Side-chain swaps in an antibody Fv against an Acidobacteriota cohesin domain-containing protein

Target sequence: MTQPAGSTFAVNVLLTGAQNVYSVPLQVSYDPKVLQVVNVSNGGLLSQDGQAVALVHRDDEQSGALQITATRPPGSAGISGQGAVVTLTFMAKASGQSTLTISKGGAKDPSMQSLPVSGAVATVTVQ

Starting Fv: VH: DVQLQESGPGLVKPSQSLSLTCSVTGYSITSSGFWNWIRQFPGNKLEWMGYIRDDGSTRYNPSLKNRVSITRDTSKNQFFLKLNSVTAEDTARYYCTRTYPAFDYWGQGTLVTVSA VL: DIVMTQSQKFMSTSVGDRVSITCKASQNIDTNLAWYQQKPGQSPKLLIYSISIRYTGVPDRFTGSGSGTDFTLTINNMKSEDLADYFCQQSGQLPFTFGAGTKLELK

The predicted pose of the binder on its target:
């Protein structure tokens, strides 16, 4: 995707084939010279039954590492399906190209046992 | 708390240059963000004129046909608008703004009238 | 330049109403859409960016929706303090451009 410097845009982190998902810890890598993280919000998948989602995130702007954990309420069942786990909002800072990489992505069931997931890659070009 | 304040002459004669200052407090203009000039004409139409970035680089609205320049003085935490060869059509309220994530902080605006 | 069209220049409304203000871009602008509120004698205030994300301090009754070229600002449970001009703005392409605005008035 292509964005002018000074624009703000959103990207969804999708989870497909979710079964019994309670918590999604993930890390997003980006080029901090090109992009600025300005918001991390609930994507809707983990709240599709109307329950709230606890969304904890930390952005290391020096390395371009955004750590996120989205978790359903304590004692709740997992969610199955597909959709956006989180929505990431970036500001385009400088001309260049940034890859968005989901690293250390995982999913946990209500017993905090690991579920299989795979990562994704996207590219943003700033003009 | 971030605040922006425009200052400069309210009356400019045709063919002269309009010069305005934006004074910024509570946030450094060299921190992340874009520092814009936006004007509002009689009738409420808004026009983005250009920005100076935190690194000092600029981009301008092509409709201003190279009449505009935006500069800064980082030691005073100020940025400036210069608009050359003004006509009555440049009469407007001029705002300075910050982008982060969009135009989130605006000055109160200063009215500039171009009249002989 | 991308032209942003707000076809409704004026809208009459009452306190408690649900109000929808529309904005159309002349070409696809992805998610690069913001909404601003301007009351008489005041500077514009950012309400919503990236189509649907409320800026800090903006009440929940303001919601944004749409995609691509067609966008809507909705005010649920309209309050008297919401009487203002509303502008959409695109940042998908330079120069950044605004709609002509929609003025909310009491019936």
């Amino acid at each position: 995707m292509t964005q002018p410097a000074g624009s703000t845009f959103a990207v969804n982190v999708l989870l497909t084939g979710a079964q019994n998902v309670y918590s999604v810890p993930l890390q997003v890598s980006y080029d901090p010279k090109v992009l600025q993280v300005v918001n991390v919000s609930n994507g809707g998948l983990l709240s599709q039954d109307g329950q709230a989602v606890a969304l904890v995130h930390r952005d290391d702007e020096q390395s371009g590492a955004l750590q996120i954990t989205a978790t359903r309420p304590p004692g709740s069942a997992g969610i199955s399906g597909q959709g956006a786990v989180v929505t990431l909002t970036f500001m385009a800072k400088a001309s260049g190209q940034s890859t968005l990489t989901i690293s250390k992505g995982g999913a946990k069931d209500p017993s905090m046992q690991s579920l299989p997931v795979s990562g994704a890659v996207a590219t943003v070009t700033v003009q | 708390d971030v605040q922006l304040q425009e200052s400069g002459p309210g009356l400019v004669k045709p063919s002269q240059s309009l010069s305005l200052t934006c004074s910024v407090t509570g946030y450094s203009i060299t921190s992340s963000g874009f520092w814009n000039w936006i004007r509002q004409f009689p009738g409420n139409k808004l026009e983005w004129m250009g920005y100076i970035r935190d690194d000092g680089s600029t981009r301008y609205n092509p409709s201003l046909k190279n009449r505009v320049s935006i500069t800064r003085d980082t030691s005073k935490n100020q940025f400036f608008l210069k608009l050359n060869s003004v006509t009555a059509e440049d009469t407007a309220r001029y705002y300075c703004t910050r982008t982060y994530p969009a135009f989130d902080y605006w000055g109160q605006g200063t009215l500039v009238t171009v009249s002989a | 330049d991308i032209v942003m069209t707000q076809s409704q220049k004026f809208m009459s409304t009452s306190v408690g109403d649900r109000v929808s203000i529309t904005c159309k871009a002349s070409q696809n602008i992805d998610t690069n859409l913001a909404w601003y509120q301007q009351k008489p004698g005041q500077s514009p205030k950012l309400l919503i960016y990236s189509i649907s994300i409320r800026y800090t301090g903006v009440p929940d009754r303001f919601t944004g929706s749409g995609s691509g070229t067609d966008f809507t600002l909705t005010i649920n449970n309209m309050k008297s303090e919401d009487l203002a001009d509303y502008f959409c703005q695109q940042s998908g392409q330079l120069p950044f451009t605004f709609g002509a605005g929609t003025k909310l008035e009491l019936k």

The site spans target strand residues around Gly6 to Ala10, Gln36 to Ser41 and Thr89 to Ala92, with Gln3, Ala5, Lys93, Ser95 and Gln127 alongside. Binder residues are marked VH or VL and numbered sequentially along each chain; unmarked residues belong to the target. All structures and binding effects here are computed, not measured. Each step starts from the baseline, the best design so far.

The first step, VH F34Q, is predicted to impair binding severely. In CDR-H1, VH Phe34 lies against Ala5, Gly6, Met91 and Lys93, bridging separate stretches of the target. The glutamine variant cannot be placed reliably, but a flexible amide is probably a poor substitute for that broad nonpolar ring.

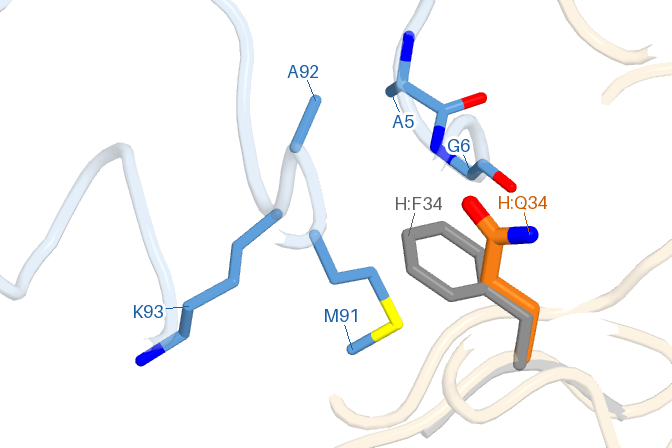
VH F34Q overlaid on the earlier pose near Ala5, Gly6, Met91 and Lys93, with the old side chain gray, the new one orange and target residues blue. Only one of the repeated predictions is pictured each time, with dashes for its possible hydrogen bonds; the discussion ignores those that don't recur across predictions.

VH T99I, in CDR-H3, is inferior by the score. Either side chain only grazes Gly6 and Met91, and VL Tyr49 gains a contact with Val38. The contacts do not explain the decline.

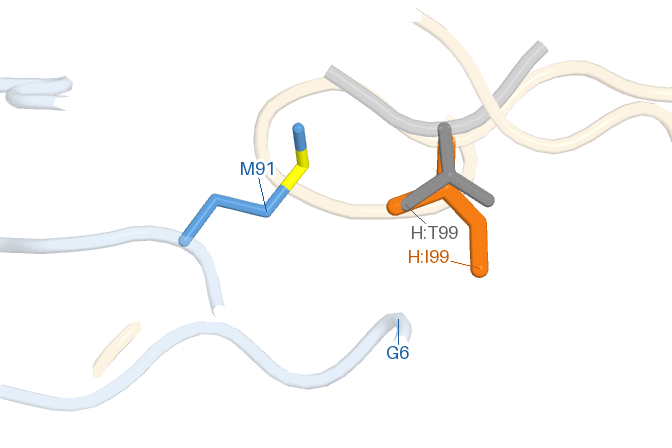
VH T99I beside Gly6 and Met91.

With VH R59H, the Fv is expected to be a weaker binder. The CDR-H2 arginine hydrogen-bonds to Ser95 and the backbone of Gln127, whereas histidine makes no lasting contact. It is probably too short to reach these loop residues.

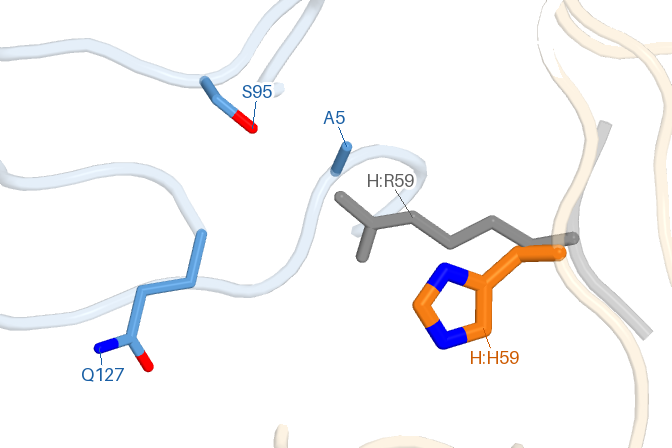
VH R59H with Ala5, Ser95 and Gln127.

VH R53W + VL S50T is predicted to improve binding and becomes the baseline. In CDR-H2, tryptophan keeps the arginine's hydrogen bond to the Lys93 backbone and rests on Ala5 instead of Ala94. In CDR-L2, threonine's extra methyl group turns the serine's glancing contacts into packing against Thr8, Phe9 and Thr89. Both add nonpolar surface while keeping a polar group, and either could account for the gain.

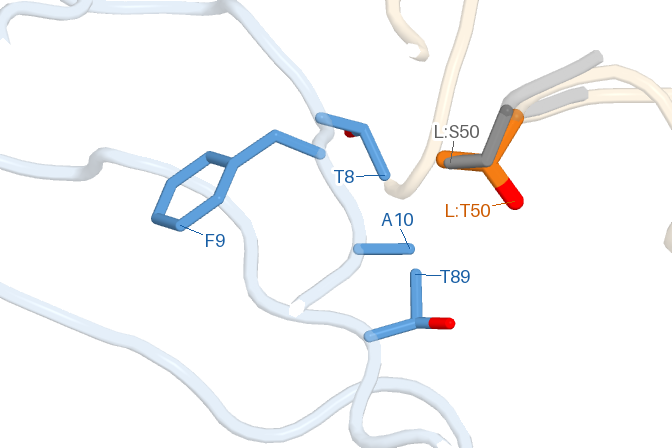
VL S50T facing Thr8, Phe9, Ala10 and Thr89.

The pair VH R59G + VL D30S is predicted to be harmful. Glycine gives up the bonds to Ser95 and Gln127, while the CDR-L1 serine loses the aspartate's faint contact with Gln3. The histidine result makes the missing arginine the likelier cause, though this step does not separate the swaps.

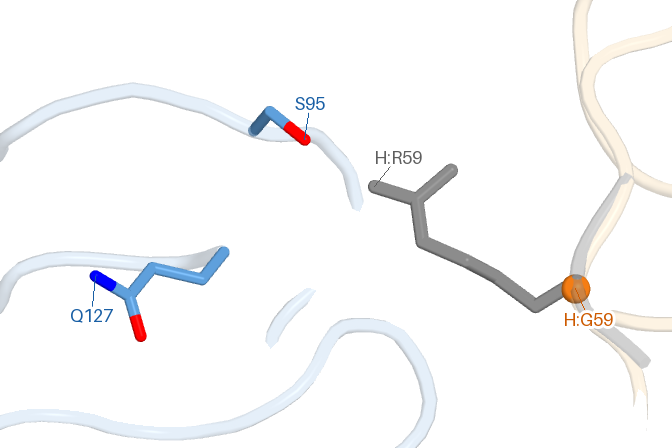
VH R59G with Ser95 and Gln127.

VH A102T leaves the score about level and is not carried forward. The CDR-H3 alanine has no steady partner, and threonine just brushes Thr8. Elsewhere, VH Trp53 loses its bond to Lys93 and VL Ile53 comes away from Asn39 and Thr89, with little net effect in the prediction.

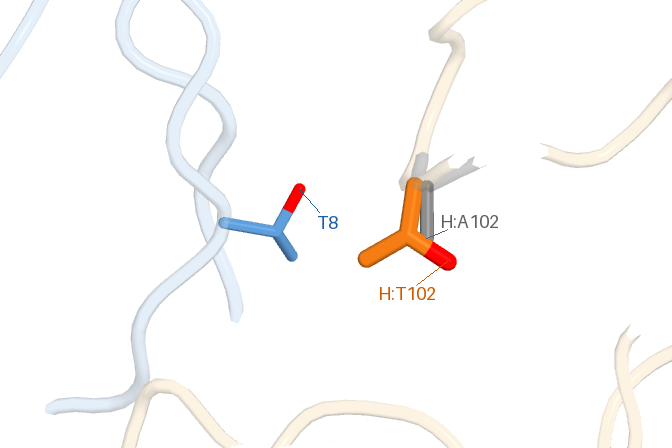
VH A102T next to Thr8.

VL T31E is expected to give a much weaker binder. The CDR-L1 threonine sits against Ala10 and hydrogen-bonds to its backbone. No dependable pose emerges for glutamate, but its longer, charged side chain cannot donate a hydrogen bond as a hydroxyl can, and plausibly fits this close contact poorly.

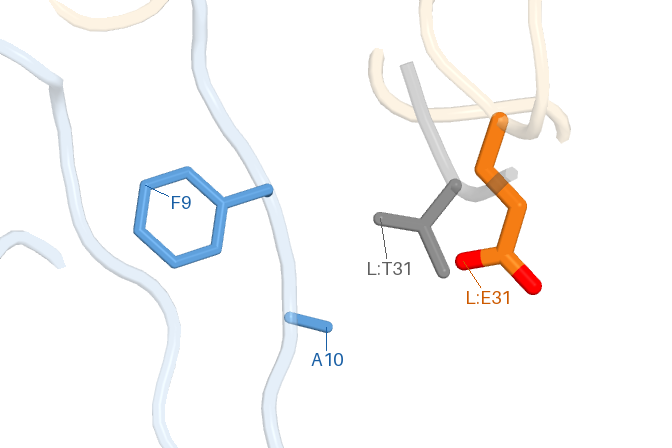
VL T31E near Phe9 and Ala10.

VH S32V is superior by the score and joins the baseline. Serine at this CDR-H1 position only skims Gln36 and Lys93, while valine packs against Gln36. A small branched side chain seems to fill the space better, a reminder that even a polar target residue offers surface for packing.

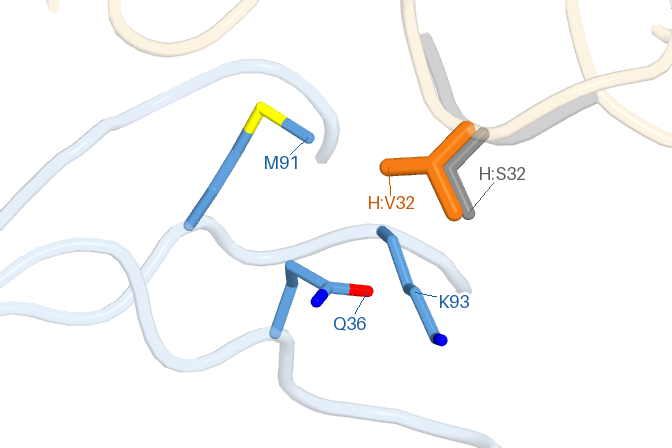
VH S32V with Gln36, Met91 and Lys93.

VL N32V + VL S91E is predicted to impair binding greatly. In CDR-L1, valine trades the asparagine's hydrogen bond to Gln3 for contact with Phe9. In CDR-L3, glutamate stays against Ser7 and adds a bond to the Thr8 backbone. The CDR-H3 backbone bond to Thr8 shifts from VH Pro101 to VH Ala102, and VL Phe96 leaves Gly6. Losing the Gln3 bond or burying a charge could outweigh the new contacts.

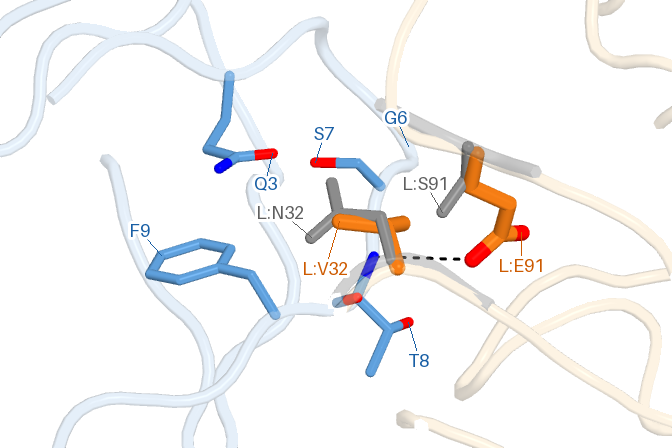
VL N32V + VL S91E among Gln3, Ser7, Thr8 and Phe9.

VL T50S + VL I53N is predicted to be harmless but no help, so the baseline stands. Serine returns to light contact with Thr8, Phe9, Ala10 and Thr89. Asparagine replaces the isoleucine's packing on Asn39 and Thr89 with a hydrogen bond to Thr89, which VL Tyr49 now also touches. These gains and losses around CDR-L2 may offset each other, or each may matter little.

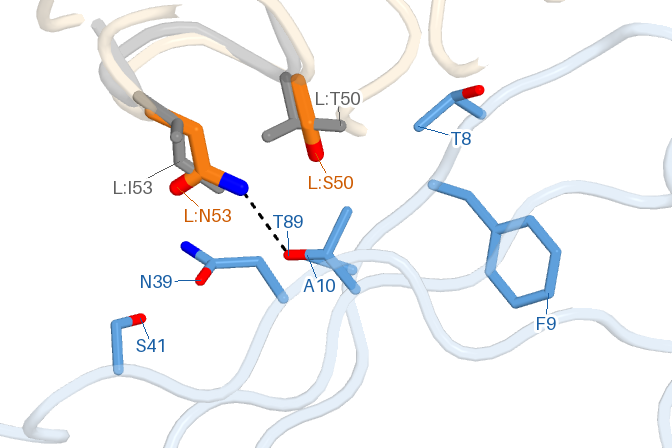
VL T50S + VL I53N with Thr8, Phe9, Asn39 and Thr89.

By the score, VL T50L is far inferior. Leucine meets Thr8, Phe9 and Thr89 just as threonine does, but VL Thr31 loses both its bond and its packing with Ala10, and VH Pro101 parts from Val38. The larger side chain probably props neighboring loops away from the target.

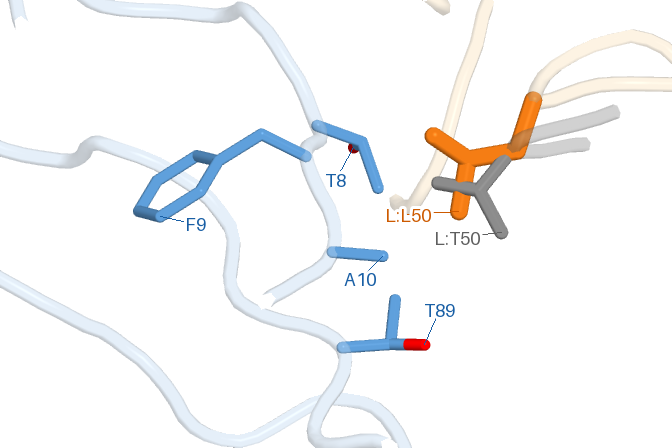
VL T50L facing Thr8, Phe9, Ala10 and Thr89.

VH G33I + VH T99F is predicted to be very harmful. Both original residues lie at the edge of contact with Met91, the threonine with Gly6 as well, and the variant has no trustworthy pose. There may be too little room for the added bulk, which would fit the VH T99I result, but neither swap can be blamed alone.

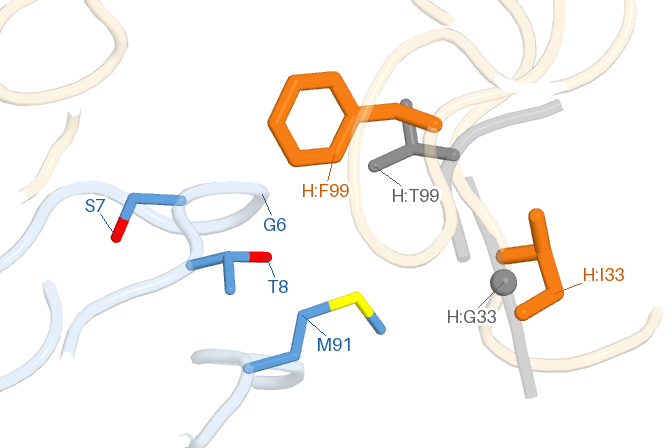
VH G33I + VH T99F near Gly6, Ser7, Thr8 and Met91.

With VH P101A, the Fv is expected to be a stronger binder, and the swap is kept. Proline packs against Val38 and bonds to Thr8 through its backbone, while alanine touches both only lightly. The Thr8 bond passes to the backbone of VH Ala102, VH Tyr100 regains a bond to Gln36 seen in the starting design, and VL Asn32 meets Phe9. Some packing on Met91, Thr8 and Asn39 is lost. Removing the proline ring may let CDR-H3 settle into better hydrogen-bond geometry.

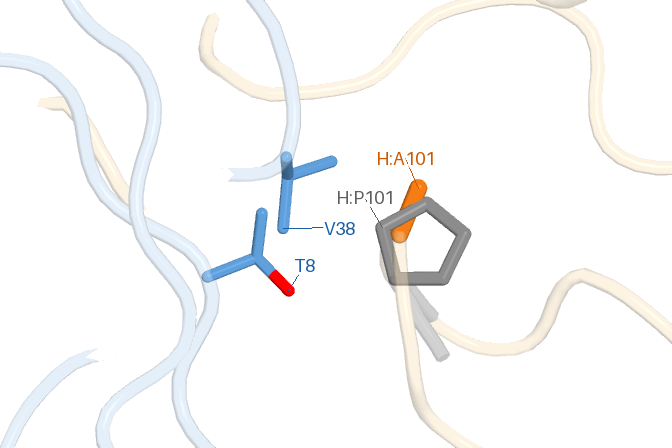
VH P101A with Thr8 and Val38.

VL N32L is predicted to impair binding sharply. Leucine lies against Gln3, Ser7 and Phe9 but cannot make the asparagine's hydrogen bond to Gln3. Among other shifts, VL Ser91 loses its bond to the Thr8 backbone. Together with the earlier valine variant, this suggests that nonpolar contact does not make up for the amide here.

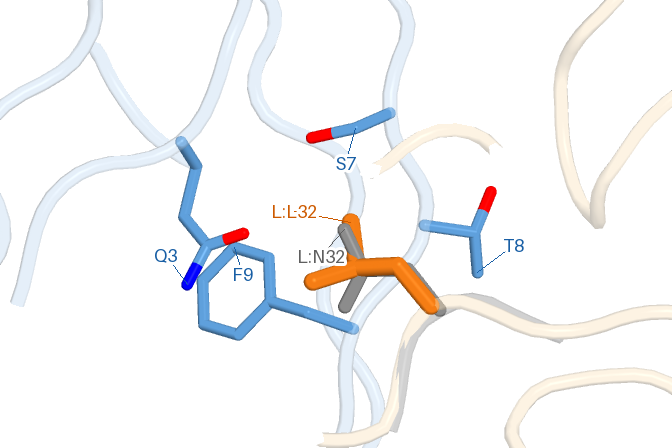
VL N32L among Gln3, Ser7, Thr8 and Phe9.

A much weaker binder is expected from VH F34S. Serine holds none of the ring's contacts. VH Trp53 picks up Gly6, Met91 and Lys93, apparently moving toward the vacancy, but gives up its bond to the Lys93 backbone. As with glutamine, a smaller polar residue seems unable to cover this patch.

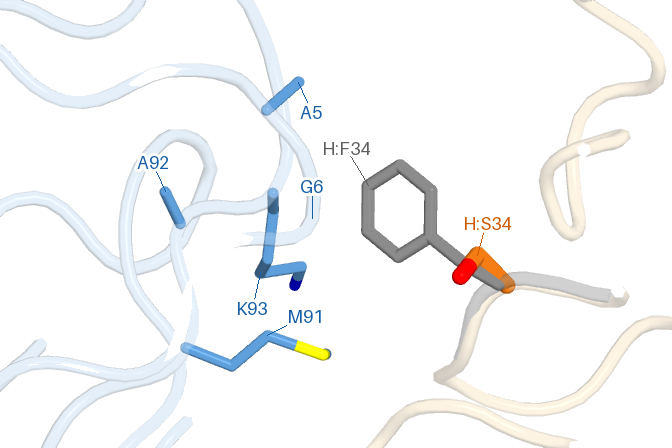
VH F34S near Ala5, Gly6, Met91 and Lys93.

VL S91M is predicted to be about neutral and is not adopted. Methionine keeps the contact with Ser7 but drops the bond to the Thr8 backbone, and some VL packing on Phe9 and Asn39 goes too. New hydrogen bonds from VH Tyr100 to Thr8 and the Val37 backbone may compensate.

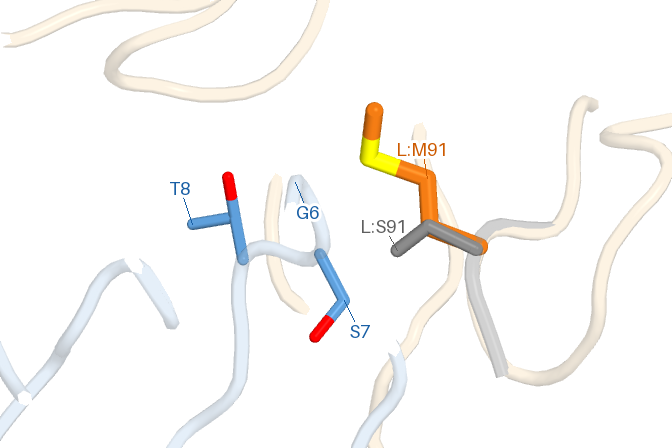
VL S91M beside Gly6, Ser7 and Thr8.

The best design carries VH S32V + VH R53W + VH P101A + VL S50T and is predicted to bind far better than the starting Fv, with a confidently modelled interface. Its sequence is: VH: DVQLQESGPGLVKPSQSLSLTCSVTGYSITSVGFWNWIRQFPGNKLEWMGYIWDDGSTRYNPSLKNRVSITRDTSKNQFFLKLNSVTAEDTARYYCTRTYAAFDYWGQGTLVTVSA VL: DIVMTQSQKFMSTSVGDRVSITCKASQNIDTNLAWYQQKPGQSPKLLIYTISIRYTGVPDRFTGSGSGTDFTLTINNMKSEDLADYFCQQSGQLPFTFGAGTKLELK

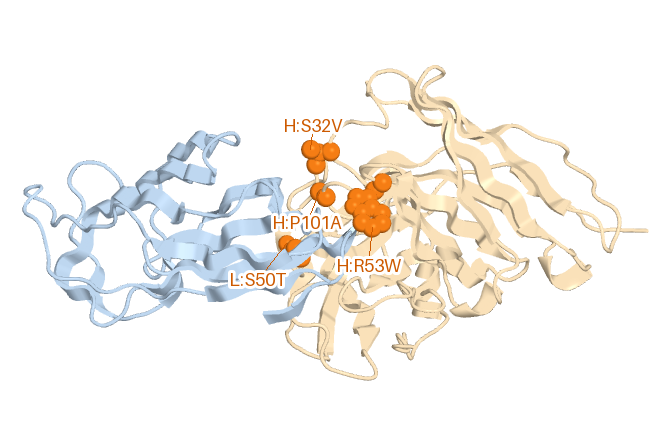
The whole final complex, with the target pale blue, the binder pale orange and side chains that differ from the start as orange spheres.

On this target, the predictions favor an aromatic ring at VH 34 over Ala5, Gly6, Met91 and Lys93, supported by well-placed polar groups: a long arginine at VH 59 reaching the Gln127 backbone, a small hydroxyl residue at VL 31 for the Ala10 backbone, and an amide at VL 32 for Gln3. They also favor valine at VH 32 against Gln36, and alanine over proline at VH 101, with the neighboring CDR-H3 residues bonding to Gln36 and Thr8. Tryptophan at VH 53 and threonine at VL 50 are favored as a pair, and VL 91 accepts serine or methionine.

The predictions argue against smaller polar residues at VH 34, shorter ones at VH 59, glutamate at VL 31, aliphatic residues at VL 32, and bulk beyond threonine at VL 50 or VH 99. Modest additions of packing that leave the bonds to Gln3, Ala10 and Gln127 intact are expected to fare better than swaps that sacrifice them.